# Reading a nanobody interface, one change at a time

The target is a DUF1918 domain-containing protein from a Microthrixaceae bacterium.

Target sequence: MASESAPSTFKAHQKVVAAVDLPDVPAGTRGKVMMRTGFSWIRYRVRFDNGVEVPWLDDRHLVAVGEYEAPAEEAGEPTGAGA

Starting nanobody, numbered sequentially along the chain: QVQLVESGGGLVQAGDSLRLSCAASGRTDSRHSRGWFRQALGKEREFVAVIIAVNGRTYYTDSVKGRFTISRDNAKNTVYLQMNSLKPEDTAVYYCARQPLYTSGPPSSEAAYDYWGQGTQVTVSS

Here is the predicted structure of the unmutated complex.
Amino acid sequence: MASESAPSTFKAHQKVVAAVDLPDVPAGTRGKVMMRTGFSWIRYRVRFDNGVEVPWLDDRHLVAVGEYEAPAEEAGEPTGAGA
Amino acid sequence: QVQLVESGGGLVQAGDSLRLSCAASGRTDSRHSRGWFRQALGKEREFVAVIIAVNGRTYYTDSVKGRFTISRDNAKNTVYLQMNSLKPEDTAVYYCARQPLYTSGPPSSEAAYDYWGQGTQVTVSS
């Protein structure tokens, strides 16, 4: 039974995937945890396969490889001819 | 464009239970983590709970752990807060709030949230 506030932990060198669009990193991009830090708020620095490193990530931004689910839709915005 | 509507507040006695709902409307809110904050009269608004959209994990402030449960129904685009064993100190206006897809800082920080509901009053009498 999952705990009500189960900690999300990735280990150094663990392969991960960007769960959402991050600065210069599209959702779905694979990467590797370079550093895990923090005490009450565990956070990571990840080097993504596109060469970008992003600090201050946590389980809102990352999933394990194999757990990523692509978004069902792209942004789409019907516009009227108004102003 | 994004609306968050809380419901389920009311007046109850200590020891009672209450379930709050937060329905979202607008585009595809199920991708955004949502949580609950509360503000008692004369106090700063404080974090209560959040459910992370990406993985379903939950975070709670210490004073509600074991008593409150946050959950979601993605088909209804709704997040719930089940509040059991209510205490007078739980009396507050409870706000539903939404995070953007990316934000830095911990999920318990007010700064991590970009849209807020109007709030629902919960009053627990002793």
């Amino acid at each position: 039974m999952a705990s009500e506030s189960a900690p999300s932990t990735f280990k150094a060198h663990q392969k991960v995937v960007a769960a959402v669009d991050l600065p210069d990193v599209p959702a779905g991009t694979r990467g590797k945890v370079m550093m895990r830090t923090g005490f009450s708020w565990i956070r990571y620095r990840v080097r993504f396969d596109n060469g970008v490193e992003v600090p201050w990530l946590d389980d809102r931004h990352l999933v394990a490889v194999g757990e990523y689910e692509a978004p069902a839709e792209e942004a789409g915005e019907p516009t009227g001819a108004g102003a | 464009q994004v609306q968050l509507v809380e419901s389920g507040g009311g007046l109850v006695q200590a020891g009672d239970s209450l379930r709050l709902s937060c329905a979202a409307s607008g585009r595809t809110d199920s991708r955004h983590s949502r949580g609950w904050f509360r503000q008692a009269l004369g106090k700063e608004r404080e974090f209560v709970a959040v459910i992370i959209a990406v993985n379903g994990r939950t975070y709670y402030t210490d004073s509600v752990k074991g008593r409150f449960t946050i959950s979601r129904d993605n088909a209804k685009n709704t997040v719930y807060l089940q509040m059991n064993s209510l205490k007078p100190e739980d009396t507050a206006v409870y706000y539903c709030a939404r995070q953007p897809l990316y934000t830095s800082g911990p999920p318990s920080s007010e700064a991590a949230y970009d849209y807020w509901g109007q709030g629902t009053q919960v009053t627990v009498s002793s």

Every pose and every effect on binding described here is computed, not measured, and any of it could be wrong.

1. If R57Y, T103E and P106Y were adopted together, would they be worth keeping for binding purposes? No, binding is predicted to decline with them, so the starting design remains the template. In the template, R57 in the CDR2 loop forms a salt bridge with the target's D59 and its side chain hydrogen-bonds to the backbone of P7. In CDR3, the backbone of T103 hydrogen-bonds to the target's H61, and P106 rests against W41. The model gives no trustworthy pose for the variant, so the new contacts are unknown. One likely cost is charge: tyrosine cannot replace arginine's salt bridge with D59. The three mutations arrive together, though, so the blame can't be divided.

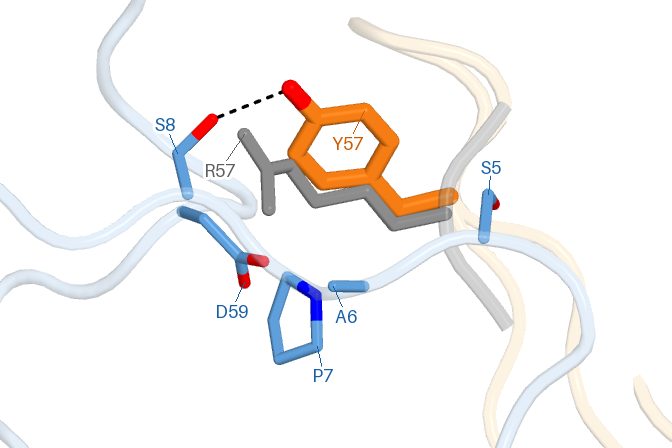
The R57Y mutation, with the old side chain in gray, the new one in orange and the target's S5, A6, P7, S8 and D59 in blue. In every panel, a dashed line is a polar contact in that particular model; the description keeps to bonds found in a majority of the models.

2. True or false: the variant carrying R27H and N55H is predicted to bind the target less tightly than the template does. False; predicted binding is roughly equal, and the template is kept as it is. R27, in CDR1, has no steady contact with the target, and neither does H27. N55, in CDR2, hydrogen-bonds to the target's D59, while H55 packs against that same residue instead. The binder also shifts its pose, bringing its K65 against the target's S3. Histidine is polar and can still sit beside an acidic residue, which may be why little seems to be lost.

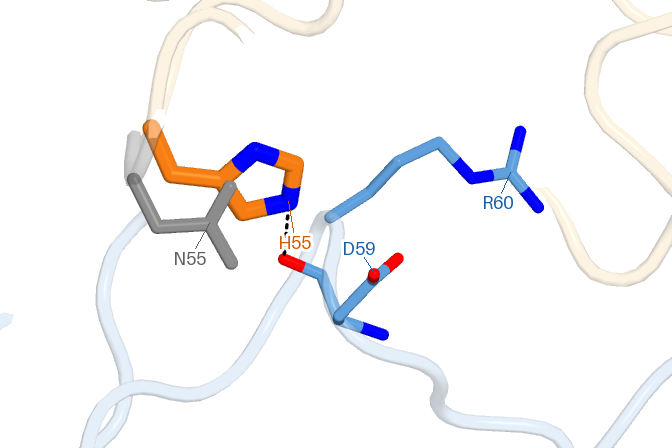
The N55H mutation beside the target's D59 and R60.

3. Would D29S, H32N and S33D, all in CDR1, hurt how this binder sticks to the target? No, they should help, according to the prediction, and the variant becomes the new template. None of the three original residues has a steady contact. Afterwards S29 just grazes the target's E74 and G76, N32 still touches nothing steadily, and D33 packs against R60. The pose shifts too: the binder's R31 now lies on V20 and its side chain hydrogen-bonds to the backbone of E69, while T103 gives up its backbone hydrogen bond to H61. Opposite charges on D33 and the target's R60 probably help, but the mutations are not separated.

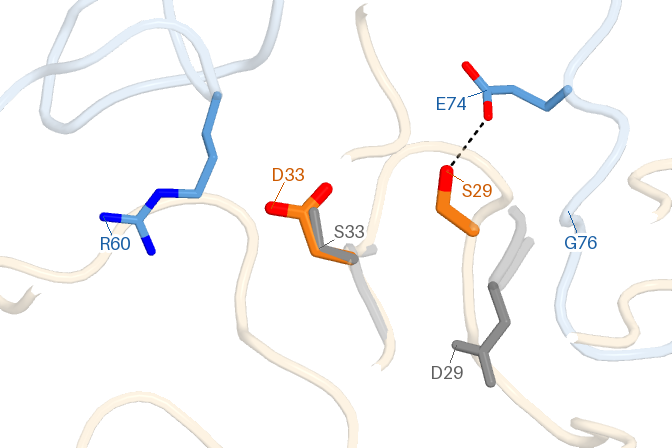
The D29S and S33D mutations near the target's R60, E74 and G76, with the old binder laid onto the new pose.

4. Are I52L and P106V likely to make the binder stickier toward the target? No, the variant is predicted to be less sticky, and the template from the previous trial stands. I52, in CDR2, packs on the target's R60, and P106, in CDR3, packs on W41. No reliable pose emerges for the variant, so what L52 and V106 do is unclear. Both replacements are greasy, like the residues they replace, so lost greasiness is not the obvious problem. Valine does lack proline's rigid ring, which may matter against W41.

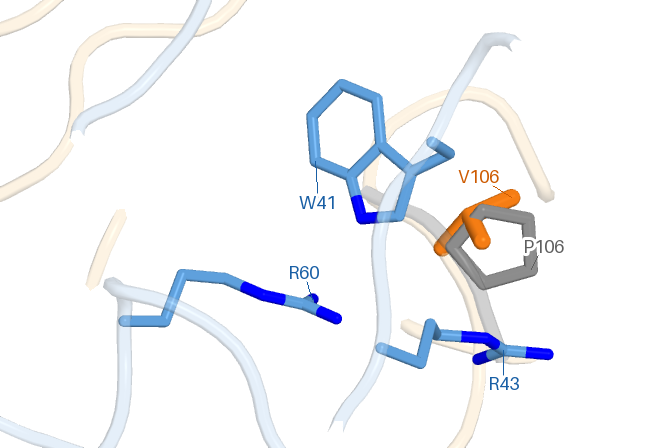
The P106V mutation near the target's W41, R43 and R60.

5. If I52V, N55I and Y102E were adopted, would they be worth keeping for binding purposes? No, predicted binding drops by a large margin, and the template is unchanged. Y102 is the CDR3 residue with the widest reach: it packs on the target's L22, P23, V54, L57 and H61, and its side chain hydrogen-bonds to the backbone of P55. N55 hydrogen-bonds to both the side chain and the backbone of D59, and I52 covers R60. The variant's own contacts can't be read with confidence. A plausible reason is that glutamate brings a negative charge, and no aromatic ring, to a largely greasy patch. The other two mutations may share the damage.

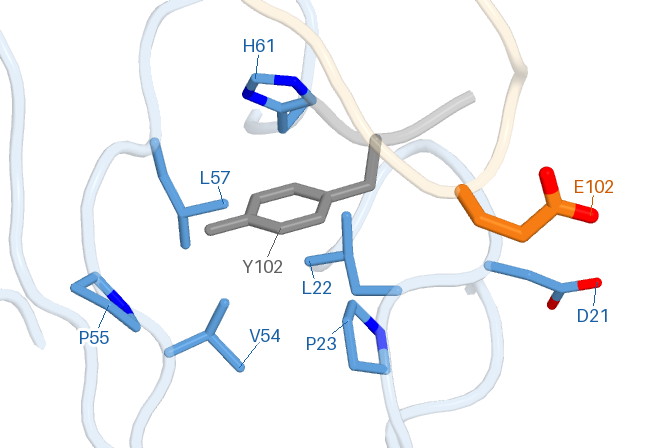
The Y102E mutation near the target's D21, L22, P23, V54, P55, L57 and H61, with the variant laid onto the earlier design's pose.

6. True or false: a variant with T28P, S30Q and R57F is predicted to bind less tightly than the template does. True, and by a wide margin, so the template holds. In CDR1, T28 only skims the target's G76, and S30 has no steady contact. R57 is far busier, packing on P7 and forming a salt bridge with D59. The variant has no dependable pose to compare. Phenylalanine, like the tyrosine tried here before, carries no positive charge to pair with D59, which is the likeliest loss, though the CDR1 mutations can't be cleared.

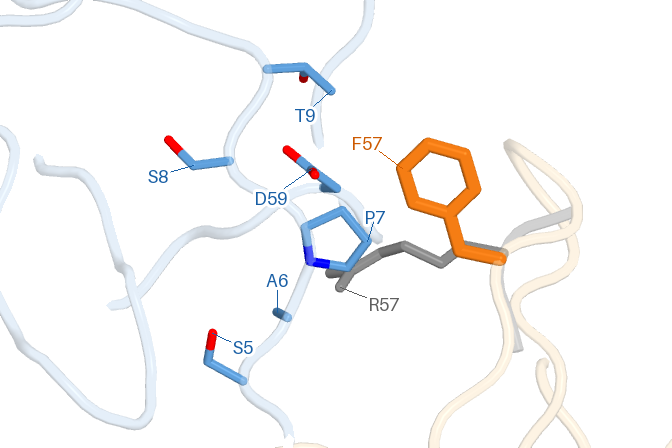
The R57F mutation near the target's S5, A6, P7, S8, T9 and D59.

7. Would G26H and T103H hurt how this binder sticks to the target? Yes, they are predicted to hurt, and the template is not replaced. G26, in CDR1, makes no steady contact. T103, in CDR3, lies lightly against the target's W56, R60 and H61. Where the two histidines would settle is not clear from the model. Histidine is bulkier than threonine, as is the glutamate tried earlier, so crowding at 103 is possible. The swap at 26 could matter as well.

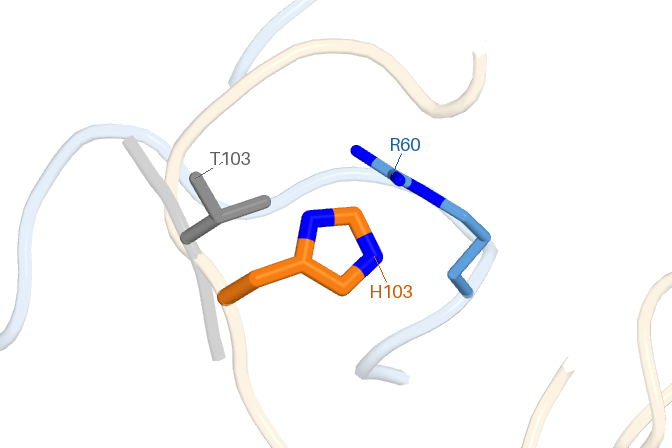
The T103H mutation beside the target's R60.

8. Are R27Y and I52L likely to make the binder stickier toward the target? No, likely less sticky, and the template carries on. R27 now packs on the target's P78, and I52 still packs on R60. The variant's pose is too uncertain to show what follows. Leucine matches isoleucine in size and greasiness but branches differently, so the shape of the side chain against R60 may count. R27Y could equally be at fault.

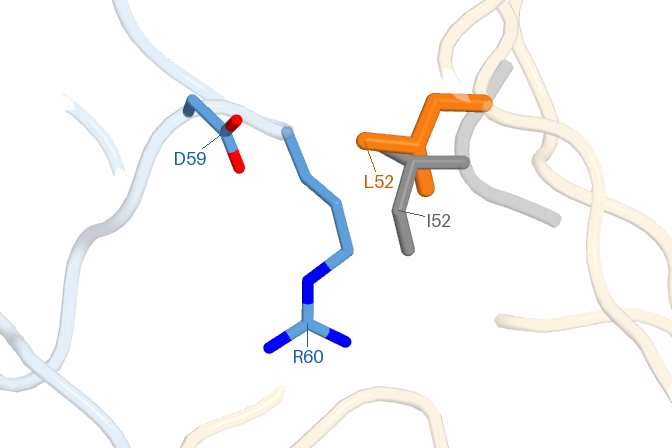
The I52L mutation near the target's D59 and R60.

9. If S30T and L101P were adopted, would they be worth keeping for binding purposes? No, predicted binding declines with them, and the template stays. The contacts hardly explain it. S30 has no steady contact, and T30 has none either. L101, in CDR3, packs on the target's V20, and P101 does the same. Proline is smaller than leucine, so it may cover V20 less fully, but that remains a guess.

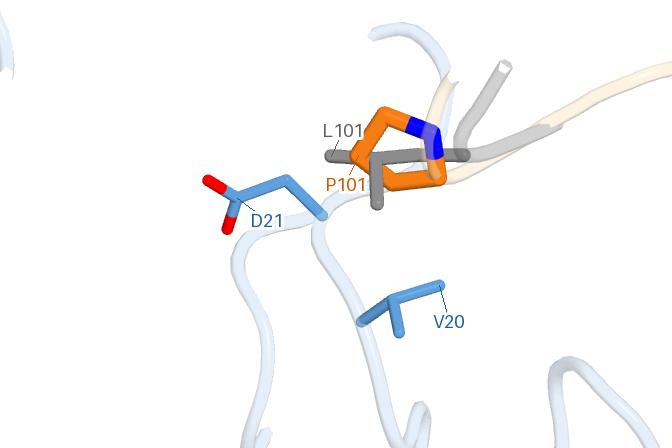
The L101P mutation beside the target's V20 and D21.

10. True or false: the variant with N55H, Q99Y and P107E is predicted to bind less tightly than the template does. True, it looks far weaker, and the template survives. N55 hydrogen-bonds to the target's D59, while in CDR3 Q99 hydrogen-bonds to R60 and P107 packs on R60. None of the replacements has a pose worth trusting. An acidic E107 near the positive R60 sounds attractive on charge alone, so that mutation offers no simple explanation. Losing the amide of Q99 may be part of the cost.

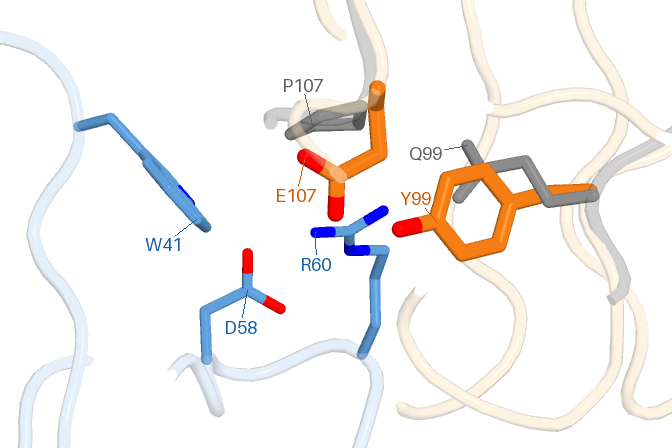
The Q99Y and P107E mutations near the target's W41, D58 and R60, with the variant laid onto the earlier design's pose.

11. Would R31W and G105N hurt how this binder sticks to the target? No, they should actually help, by the prediction, and this variant becomes the template. R31, in CDR1, packs on the target's V20 and hydrogen-bonds to the backbone of E69. W31 gives up that bond but packs on both V20 and P71, and its broad aromatic surface may make up the difference. In CDR3, the backbone of residue 105 hydrogen-bonds to R60 with either side chain. The binder's R57 also gains a contact with S5. Which mutation helps more is unknown.

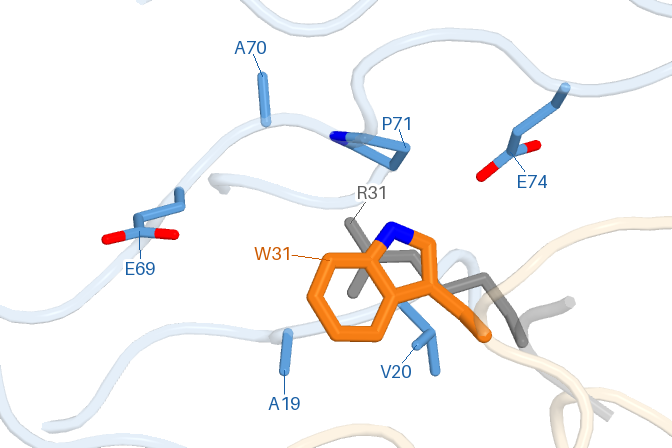
The R31W mutation near the target's A19, V20, E69, A70, P71 and E74.

12. Are W31R and Y59F likely to make the binder stickier toward the target? Yes, likely stickier, and the template now carries both, with N105 retained. The restored R31 keeps the packing on the target's V20 and P71 and regains the side-chain hydrogen bond to the backbone of E69. In CDR2, Y59 packs on S3, whereas F59 has no steady contact. Arginine's ability to pack and hydrogen-bond at once may be the advantage. Y59F is not tested alone, so its share is open.

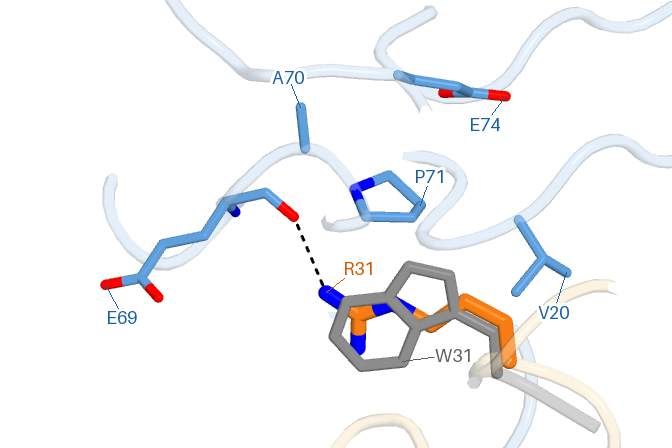
The W31R mutation near the target's V20, E69, A70, P71 and E74.

13. If I52L, T103L and P106Q were adopted, would they be worth keeping for binding purposes? No, predicted binding falls sharply, and the template is untouched. I52 packs on the target's R60, T103 lightly meets W56, R60 and H61, and P106 packs on W41. The variant's pose is not settled enough to describe. Glutamine, like valine and tyrosine before it, lacks proline's compact, rigid ring, which could weaken the fit at W41. The three effects can't be untangled.

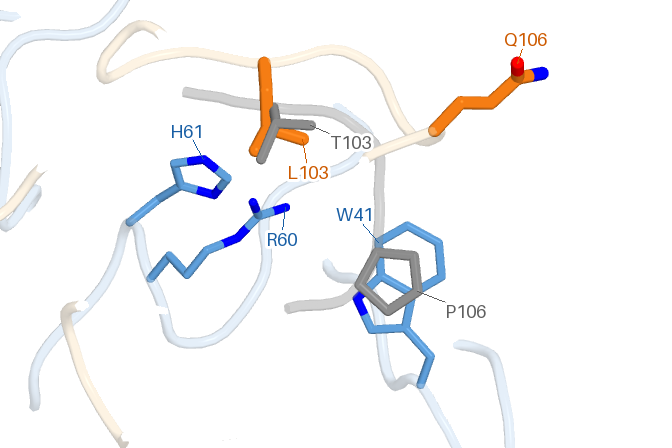
The T103L and P106Q mutations near the target's W41, R60 and H61.

14. True or false: the variant with R31I and P106Y is predicted to bind less tightly than the template does. True, much less tightly, and the template remains. I31 loses the packing on the target's V20 and P71 and the hydrogen bond to E69's backbone. Y106 still packs on W41 and adds R43. The pose shifts, bringing the binder's F59 and P107 onto W41 and the backbone of S104 into a hydrogen bond with R43. Those gains evidently don't compensate in the prediction. Isoleucine has no polar side-chain group to restore the E69 bond, a probable part of the loss.

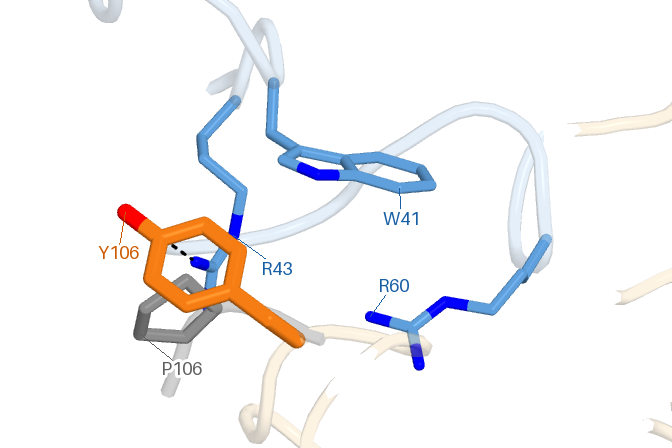
The P106Y mutation near the target's W41, R43 and R60.

15. Would F59Y and L101V hurt how this binder sticks to the target? Yes, they are predicted to hurt badly, so F59 and L101 stay in the template. Y59 actually gains contacts, packing on the target's S3 and E4 and hydrogen-bonding to D59. V101 still packs on V20, but the binder's R31 no longer does. The contact changes don't account for so large a drop. Valine is smaller than leucine, as proline is, so thinner cover over V20 is one possibility.

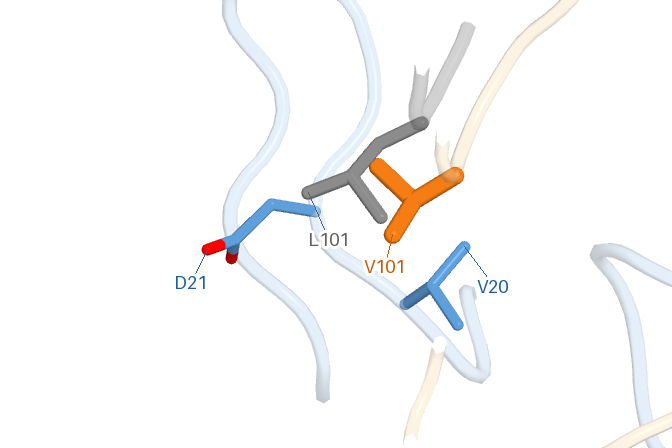
The L101V mutation beside the target's V20 and D21.

16. Are Q99L and P107A likely to make the binder stickier toward the target? No, likely far less sticky, and the template is kept. Q99 hydrogen-bonds to the target's R60, and P107 packs on the same residue. The variant yields no pose firm enough to show what replaces them. Leucine's side chain cannot hydrogen-bond, so that link to R60 is probably lost. Alanine's smaller surface may add to the problem.

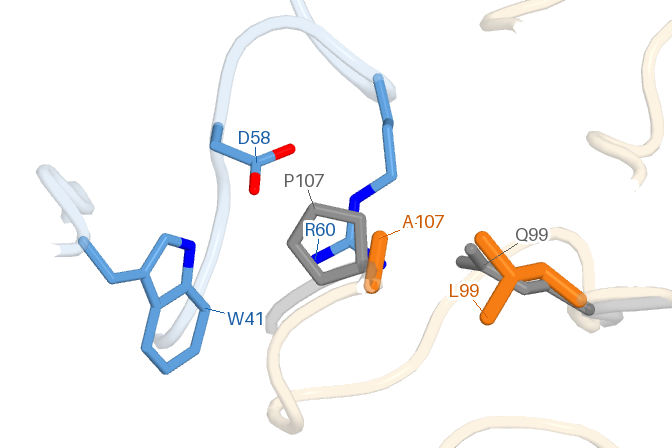
The Q99L and P107A mutations near the target's W41, D58 and R60, with the variant laid onto the earlier design's pose.

The best design overall is therefore the template set by W31R and Y59F. It differs from the start by D29S, H32N, S33D, Y59F and G105N, and its predicted binding is far better, with moderate confidence in the interface.

Final sequence: QVQLVESGGGLVQAGDSLRLSCAASGRTSSRNDRGWFRQALGKEREFVAVIIAVNGRTFYTDSVKGRFTISRDNAKNTVYLQMNSLKPEDTAVYYCARQPLYTSNPPSSEAAYDYWGQGTQVTVSS

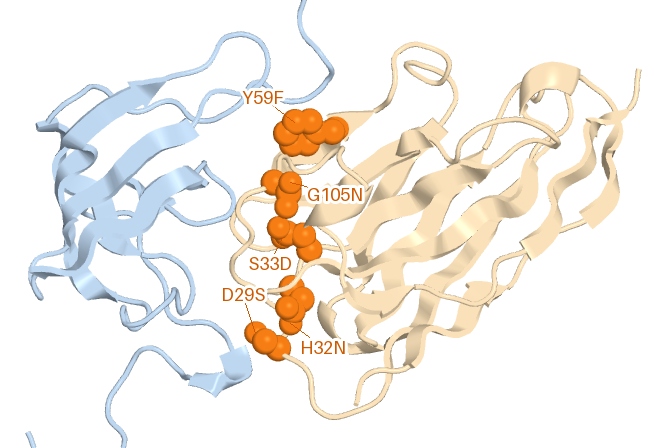
The whole final complex, with the target in pale blue, the binder in pale orange and the side chains that differ from the start as orange spheres.

What does this target want from a binder? The predictions favor an aromatic residue at 102, where tyrosine covers the greasy patch of L22, P23, V54 and L57; a negative charge there is best avoided. They favor a positive charge at 57 to pair with the target's D59, since both uncharged aromatic replacements sit in losing variants. At 31, arginine suits V20, P71 and the backbone of E69. Tryptophan is workable, while isoleucine appears in a much weaker variant.

The target's R60 is a second center. D33, I52, Q99 and P107 all meet it, along with the backbone of residue 105, and the predictions favor leaving I52, Q99 and P107 alone. They also favor leucine at 101 over smaller residues, a compact threonine at 103 and proline at 106 against W41. N55 suits D59, though histidine there looks tolerable in one early pairing.

These lessons keep their doubts, because every variant combines mutations. Nor does a longer list of contacts guarantee a better prediction: Y106 and Y59 both gain contacts in variants that fare far worse.